The target is a mycothiol-dependent maleylpyruvate isomerase metal-binding domain-containing protein, possibly a single domain of it.

Target sequence: MTTVSVEDLARACKSVGDLLAEVRPEQWKAPTPCTEWNVREVVAHLVGMDLVFAAMIEGGPMPERGVDRLGDDPVGAYRSSSAALLAAFSGPGVLERSYRGPLGSATGAERLQIRLYDLLAHGWDLAQATQVPARLPEDVAERALAFAQAQLSSQSRTGRFAEPRPVEETAPAIDRLAGFLGRPVPPQL

Starting nanobody, numbered sequentially along the chain: QVQLQESGGGLVQAGGSLRLSCAVSGSTEPAKYMGWYRQAPGKQREFVASITSGGGTRYRDSVKGRFTISRDNAKNTVYLQMNSLKPEDTAVYYCNAVFWSDSTEPPMKIYWGQGTQVTVSS

Predicted structure:
Amino acid sequence: MTTVSVEDLARACKSVGDLLAEVRPEQWKAPTPCTEWNVREVVAHLVGMDLVFAAMIEGGPMPERGVDRLGDDPVGAYRSSSAALLAAFSGPGVLERSYRGPLGSATGAERLQIRLYDLLAHGWDLAQATQVPARLPEDVAERALAFAQAQLSSQSRTGRFAEPRPVEETAPAIDRLAGFLGRPVPPQL
Amino acid sequence: QVQLQESGGGLVQAGGSLRLSCAVSGSTEPAKYMGWYRQAPGKQREFVASITSGGGTRYRDSVKGRFTISRDNAKNTVYLQMNSLKPEDTAVYYCNAVFWSDSTEPPMKIYWGQGTQVTVSS
Repeated sequence: MTTVSVEDLARACKSVGDLLAEVRPEQWKAPTPCTEWNVREVVAHLVGMDLVFAAMIEGGPMPERGVDRLGDDPVGAYRSSSAALLAAFSGPGVLERSYRGPLGSATGAERLQIRLYDLLAHGWDLAQATQVPARLPEDVAERALAFAQAQLSSQSRTGRFAEPRPVEETAPAIDRLAGFLGRPVPPQL
Repeated sequence: QVQLQESGGGLVQAGGSLRLSCAVSGSTEPAKYMGWYRQAPGKQREFVASITSGGGTRYRDSVKGRFTISRDNAKNTVYLQMNSLKPEDTAVYYCNAVFWSDSTEPPMKIYWGQGTQVTVSS
């Protein structure tokens, strides 16, 4: 597996947070490539998953379902949840320790990689929906893609991700990741 | 340079109380996240409680209802009020804080204190 670091997670979180700070008020209800969710709903999902992963690592209670965590300040909510996520993974020995999840045990490093490729995929969704450049780190996207390819080749994608869609091999790593996770990536000319 | 200083630890009888403090110096902005962790001898460091800049709190199940985290932005300090202490709460308690960086490298900064000992006798 490609080596993962808490710094990679921090860089991805920062890029998404900076994107969200540029979203205009009228764009929060815009549709996204996640056909189930508009912009606000994608962000609500990101905030919820940050807290789910933090609780998994730290042993606290899982977040309650159906709670609006965005309120009147979705950007502030995301920045707070991503800081909590980062703090959870920054603890000593976390990346090497095994953690139980719904599909069995995985190391903290594997959990970080799962969070990372999901975060980057949703960063791509938000960038498409808002036309704000996400500035997602390409080196981090390459590592996330490699991990996702290894993980999802050995497990069913049913109910988690649509089938991979073709993307030009010369495309940016973030676009190749989005296509691998089932997003309709526009062709380049 | 951001520094974190814990204080308020000590020896206490089971059922007693302590209040830990973690003072932040060297920052002009409040931390997005401040947390308390603990480590007993021979055990891994574990989460205890956290508070975000928006005031949201989280607690480890074993301390919920006994411990309360709070912050005083004027003093740039986070507190952990520990009531109904048990011998199993004996540990070194650490605070941490996460800040957003204006720089692209590192994108966010995490700081840890040096710890304060809490000992609960039976």

Every structure and every effect on binding here is a prediction, presumably a reasonable guess, and none is measured.

The first candidate changes the nanobody's arginine 58 to leucine, tryptophan 100 to leucine and serine 101 to tyrosine. It ranks far below the starting design, which stays the baseline. In that design, Arg58 in CDR2 forms a salt bridge with the target's Glu58. In CDR3, Trp100 rests against target Lys14 and Arg79, while Ser101 only grazes Lys14. The candidate cannot be placed on the target with confidence. Leucine cannot make the salt bridge, but any of the three substitutions could be responsible.

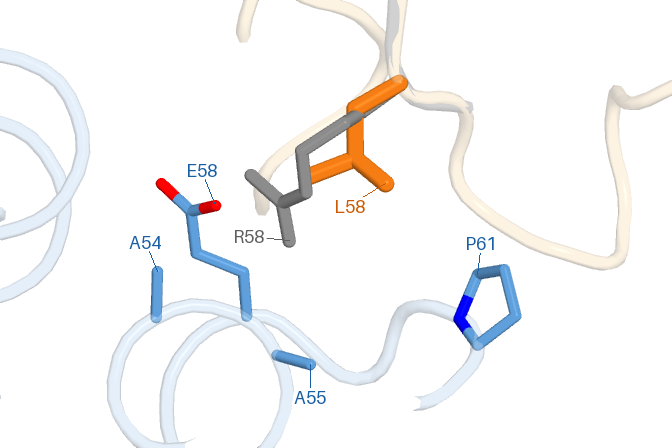
Arginine 58 to leucine, overlaid on the earlier pose near target Ala54, Ala55, Glu58 and Pro61, with the old side chain gray, the new one orange and target residues blue. In every panel, a dashed line is a polar contact in that particular model; the text follows the consensus of the predictions, so the two can differ.

Candidate 2 takes tyrosine 33 to serine and serine 103 to aspartate, and is expected to be a much weaker binder. Tyr33 in CDR1 lies across the target's Ala83, Ala84 and Ala87, whereas Ser103 in CDR3 hardly reaches target Lys14. No reliable binding mode emerges. Alanines leave a flat helical surface that suits an aromatic ring, so losing the ring is the likelier cause, though it is not tested alone here.

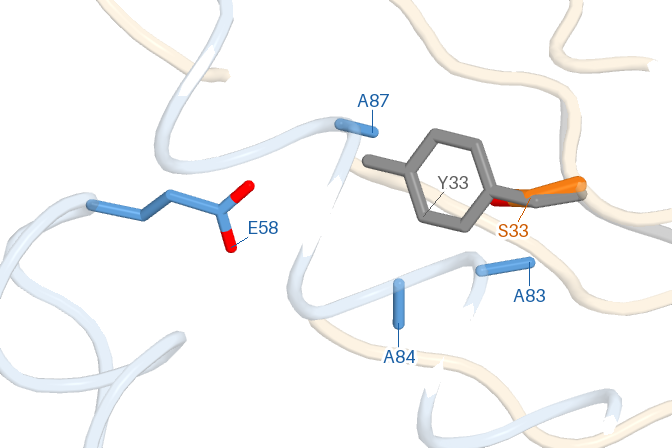
Tyrosine 33 to serine, with target Glu58, Ala83, Ala84 and Ala87.

Candidate 3 changes only arginine 58 to threonine. It ranks far lower, and its position on the target is uncertain. Threonine is short and neutral, so it cannot reproduce the salt bridge to target Glu58. That pairing appears to help anchor the nanobody.

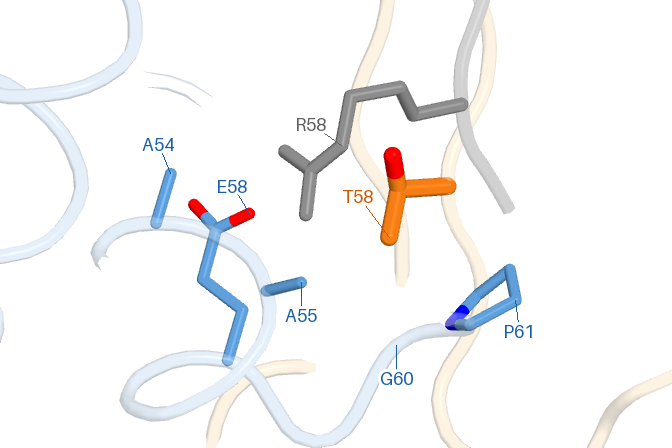
Arginine 58 to threonine, with target Ala54, Ala55 and Glu58.

Arginine 58 to lysine and tryptophan 100 to leucine make up candidate 4. A much weaker binder is expected, again without a dependable pose. Lysine keeps the positive charge but lacks arginine's flat guanidinium group, which can hydrogen bond to both oxygens of the target's Glu58. Leucine offers less surface than tryptophan to target Lys14 and Arg79. The two effects cannot be separated in this candidate.

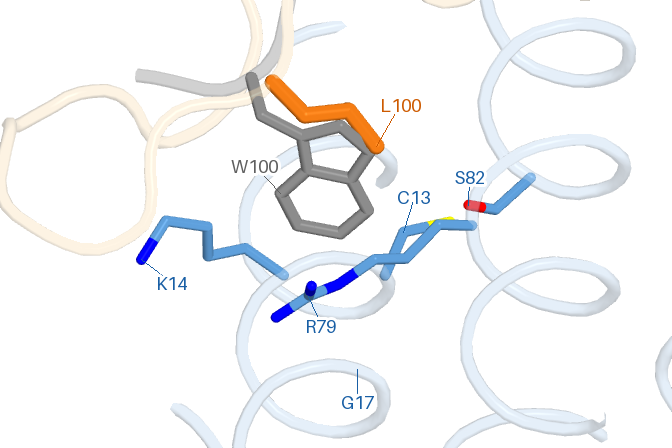
Tryptophan 100 to leucine, overlaid on the earlier pose near target Lys14, Arg79 and Ser82.

With arginine 58 to proline, candidate 5 ranks far below the baseline. No convincing complex forms in the prediction. Proline removes the charge that pairs with target Glu58, and its constrained backbone may also disturb this stretch of CDR2.

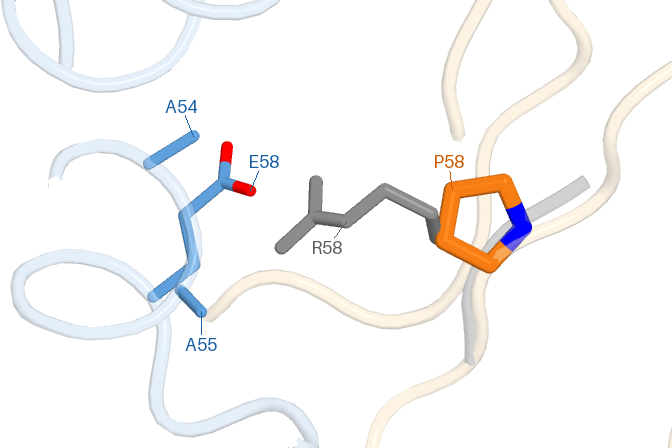
Arginine 58 to proline, overlaid on the earlier pose near target Ala54, Ala55 and Glu58.

Candidate 6, serine 101 to threonine, ranks higher and becomes the baseline. Where serine only brushes the target's Lys14, Thr101 hydrogen bonds to it through the backbone. The neighboring Trp100 gains packing against target Cys13, Ser82 and Leu86, while the nanobody's Ile110 loses touch with Leu86. Since the new bond comes from the main chain, the benefit probably lies in how CDR3 sits.

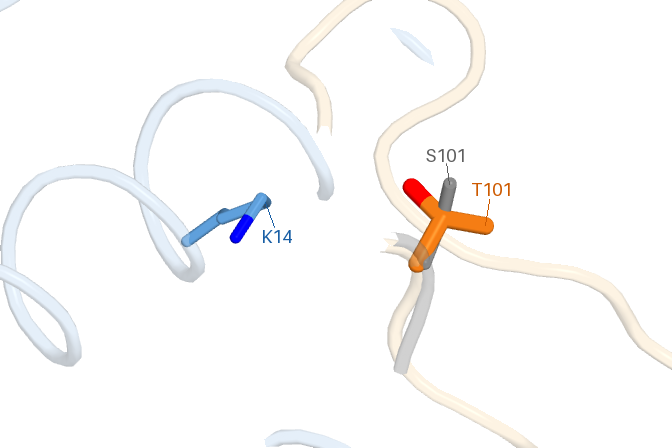
Serine 101 to threonine, with target Lys14.

Candidate 7 carries arginine 58 to histidine and is expected to bind much more weakly. The baseline's arginine leans on target Ala54 as well as pairing with Glu58. Histidine instead settles against target Ala55 and Gly60, with no salt bridge. It is shorter and mostly uncharged at neutral pH, and its packing seems a poor replacement for the ion pair.

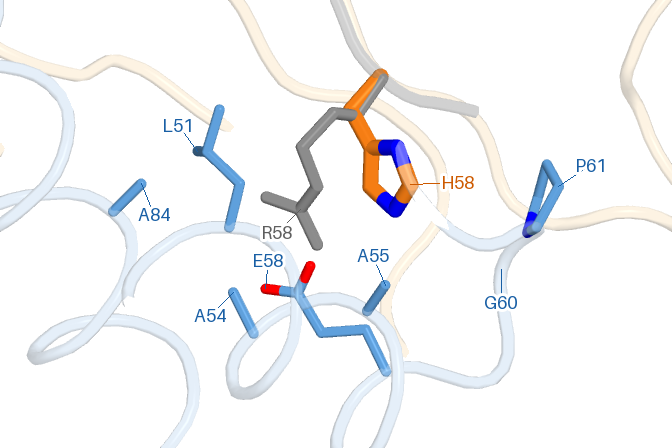
Arginine 58 to histidine, with target Ala54, Ala55, Glu58 and Gly60.

Serine 53 to threonine leaves candidate 8 about level with the baseline, and is not kept. Ser53 in CDR2 hydrogen bonds to the target's Ser80, while threonine makes only a glancing contact there. This bond apparently contributes little.

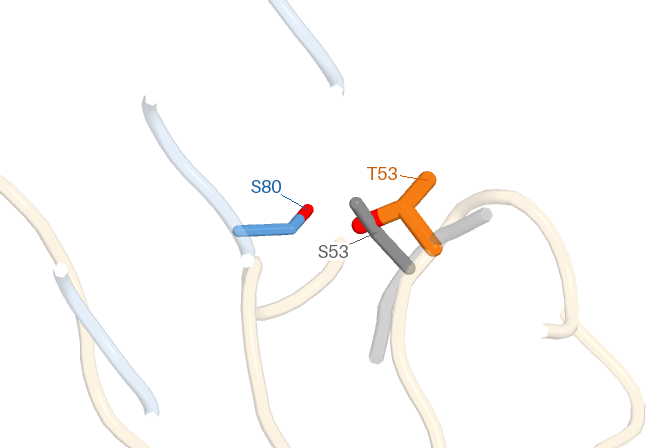
Serine 53 to threonine, with target Ser80.

Candidate 9 changes tyrosine 33 to aspartate. It ranks far lower, with no trustworthy pose. The ring covering target Ala83, Ala84 and Ala87 gives way to a small charged group that their methyl side chains cannot satisfy. This single substitution supports the suspicion from candidate 2 that the patch needs a broad, largely nonpolar partner.

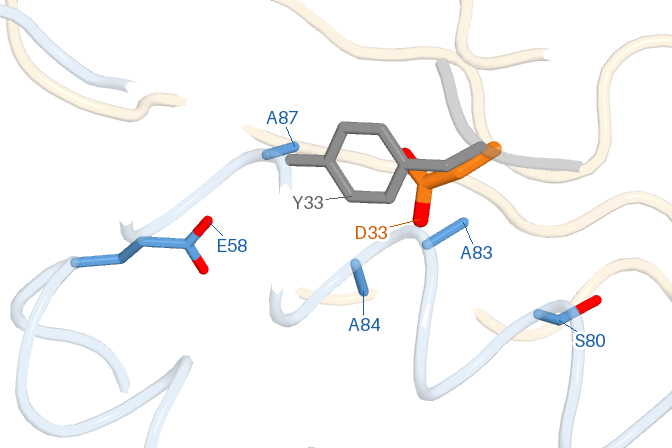
Tyrosine 33 to aspartate, with target Ala83, Ala84 and Ala87.

Valine 98 to leucine, in candidate 10, is expected to give a stronger binder, and it is carried forward. In the baseline this CDR3 valine packs against the target's Ala83. The longer leucine also reaches target Leu86 and Ala87, plausibly filling out the hydrophobic contact next to the nanobody's Tyr33. In the framework, Lys64 comes to rest on target Pro61, and Tyr37 loses its hydrogen bond to target Glu58.

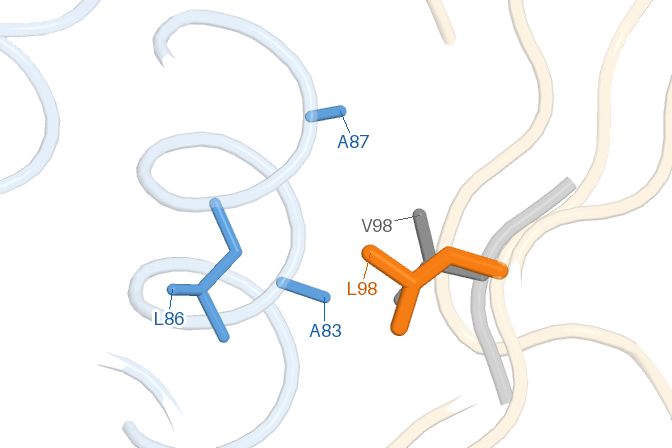
Valine 98 to leucine, with target Ala83, Leu86 and Ala87.

Candidate 11 substitutes proline 107 to methionine and ranks far below the new baseline. Pro107 in CDR3 nestles among the target's helical residues Glu7, Ala10, Arg11 and Lys14. Methionine still touches Arg11 and Lys14 and makes a backbone hydrogen bond to Glu7, but it leaves Ala10, and the nanobody shifts. Its Ser53 lets go of target Ser80, Leu98 of target Ala83, and Trp100 of the target's Arg79 backbone. Proline's compact, rigid ring probably both fits this surface and holds the loop in shape.

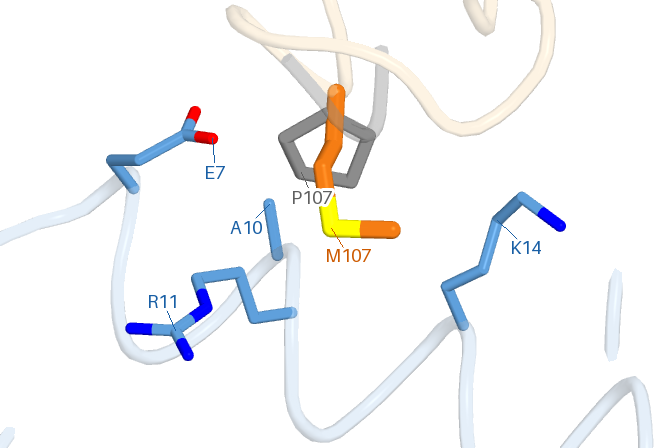
Proline 107 to methionine, with target Glu7, Ala10, Arg11 and Lys14.

Candidate 12 combines threonine 104 to glutamine with proline 107 to glutamate. The expectation is a much weaker binder, and its placement is unresolved. Thr104 in CDR3 only skims target Glu7, Arg11 and Lys14, so losing the snugly fitted proline is the more likely problem, though this is not isolated. Glutamate could in principle pair with Arg11 or Lys14, but it would also lie near the negative Glu7.

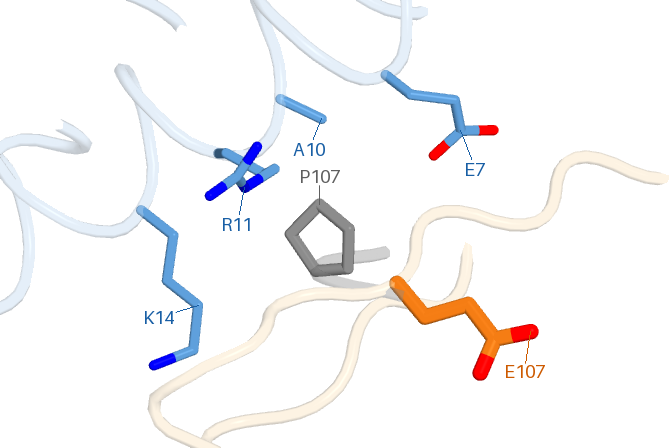
Proline 107 to glutamate, with target Glu7, Ala10, Arg11 and Lys14.

Tryptophan 100 to leucine and threonine 104 to aspartate come together in candidate 13. It ranks higher, and both substitutions enter the baseline. Trp100 packs against target Lys14, Ser82 and Leu86 and hydrogen bonds to the Arg79 backbone, whereas leucine simply packs against Arg79. Asp104 turns a marginal contact into a salt bridge with target Lys14. Elsewhere, the nanobody's Arg58 moves its packing and hydrogen bond from target Ala54 to Leu51, its Gln44 gains packing on target Arg97, and its Ser53 loses the bond to target Ser80.

Neither substitution can take the credit alone. Leucine is evidently acceptable at position 100 in this setting, which points toward the loss of Arg58 as the trouble in candidates 1 and 4.

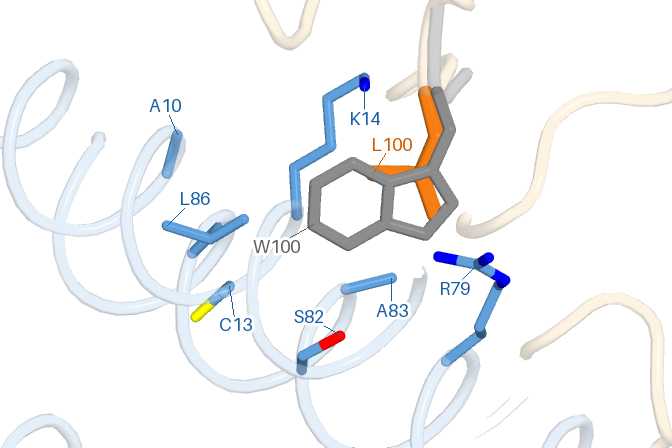
Tryptophan 100 to leucine, with target Lys14, Arg79, Ser82 and Leu86.

Candidate 14, glycine 56 to leucine, ranks about the same, so the baseline stands. The CDR2 glycine has no lasting contact with the target. Leucine packs against target Ser80, and the nanobody's Thr52 gains a hydrogen bond to that serine, but its Asp104 loses the salt bridge to target Lys14. The gains and the loss may cancel, or none may matter much.

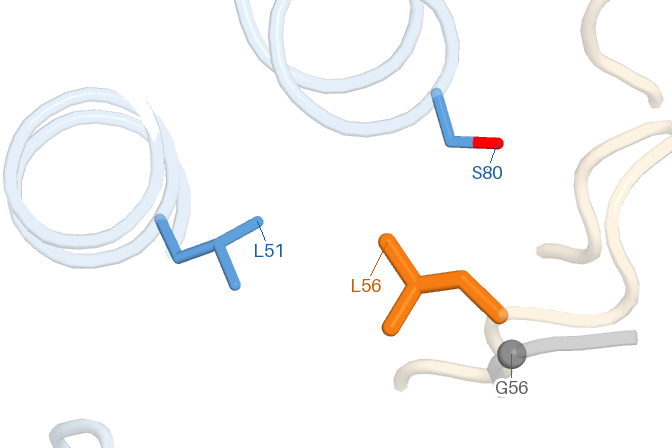
Glycine 56 to leucine, with target Leu51 and Ser80.

Candidate 15 changes lysine 32 to aspartate, threonine 52 to valine and threonine 101 to proline. It is expected to be a stronger binder and takes over as the baseline. Lys32 in CDR1 lies against target Ala83 and the like-charged Arg79, while Asp32 forms a salt bridge with that arginine. Val52 packs on target Ser80, as the similarly shaped threonine does. Pro101, like the baseline's threonine, scarcely meets target Lys14.

Nearby in CDR3, Leu100 gains a backbone hydrogen bond to target Arg79 and packing on Ala83, and Asp102 gains a backbone hydrogen bond to target Lys14. The charge reversal is an appealing explanation, and proline may steady the loop, but the three substitutions are only seen together.

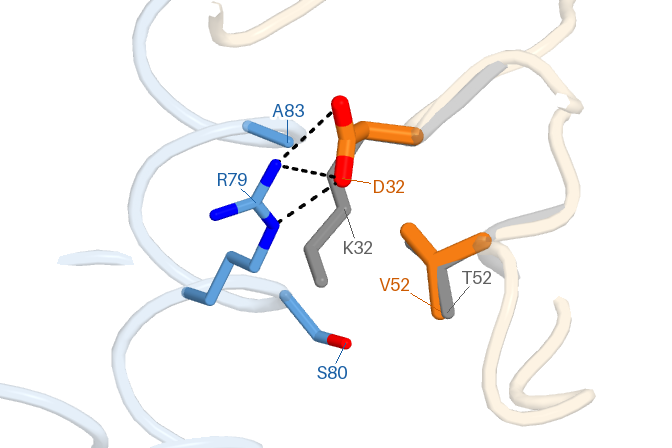
Lysine 32 to aspartate and threonine 52 to valine, with target Arg79, Ser80 and Ala83.

With serine 50 to arginine, candidate 16 is expected to bind about as well as the baseline and is set aside. The CDR2 serine is barely in contact with target Glu58, and arginine forms a salt bridge to it. However, the nanobody's Arg58 trades its hydrogen bond to the target's Leu51 backbone for one to the Pro61 backbone, and its Arg60 loses a bond to the target's Glu58 backbone. Another arginine here seems to rearrange the network without improving it.

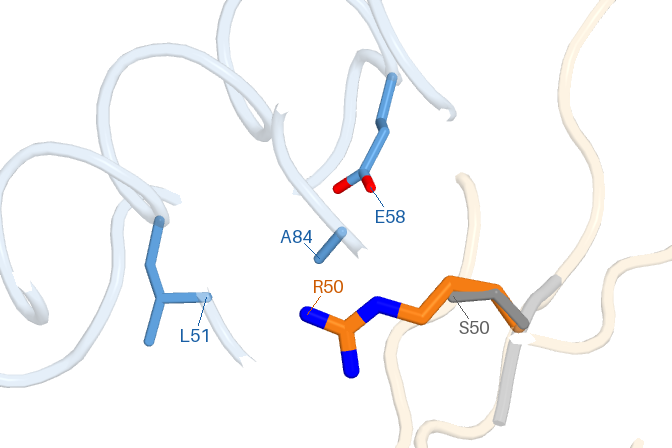
Serine 50 to arginine, with target Leu51, Glu58 and Ala84.

Candidate 17 takes aspartate 104 to proline. It ranks far lower and is not kept. In this baseline Asp104 only grazes target Lys14, so its lost contact does not explain the drop. The nanobody adopts a different pose, with Pro104 against target Tyr117, Asp118 and Phe161. Proline here may force CDR3 into a shape that no longer suits the original site.

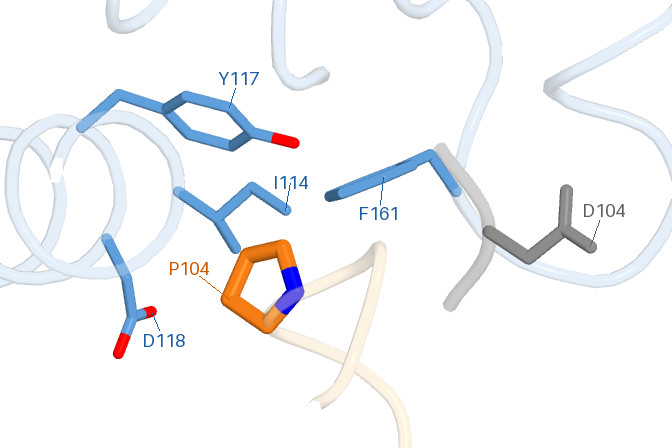
Aspartate 104 to proline, with the earlier nanobody overlaid on the new pose near target Tyr117, Asp118 and Phe161.

The best design overall is candidate 15, which ranks far above the start and has a confidently predicted interface. Relative to the start, it carries Asp32, Val52, Leu98, Leu100, Pro101 and Asp104.

Final nanobody: QVQLQESGGGLVQAGGSLRLSCAVSGSTEPADYMGWYRQAPGKQREFVASIVSGGGTRYRDSVKGRFTISRDNAKNTVYLQMNSLKPEDTAVYYCNALFLPDSDEPPMKIYWGQGTQVTVSS

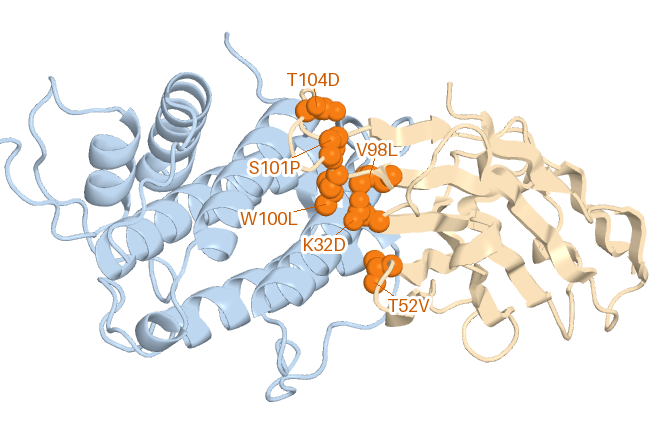
The whole final complex, with the target pale blue, the nanobody pale orange and side chains that differ from the start as orange spheres.

Against this target, the predictions favor a nonpolar center flanked by matched charges. The target's Ala83, Ala84, Leu86 and Ala87 are best covered by the aromatic Tyr33 and by leucine at nanobody position 98, with Leu100 and Met108 alongside. Target Glu58 calls for arginine at nanobody position 58, and the helix face from target Glu7 to Lys14 suits a compact proline at 107. Aspartate at 32 complements target Arg79, and aspartate at 104 can pair with target Lys14, although that bridge does not persist and neither aspartate is tested alone. The framework also takes part, with Gln44, Arg45 and Trp112 around target Pro92 and Arg97, and Phe47, Arg60 and Asp61 along target Glu58 to Gly60.

The predictions argue against replacing the nanobody's Arg58 or Pro107, putting a small polar or charged residue at 33, or placing proline at 104. They show little benefit from extra contacts with target Ser80 or from another arginine directed at target Glu58.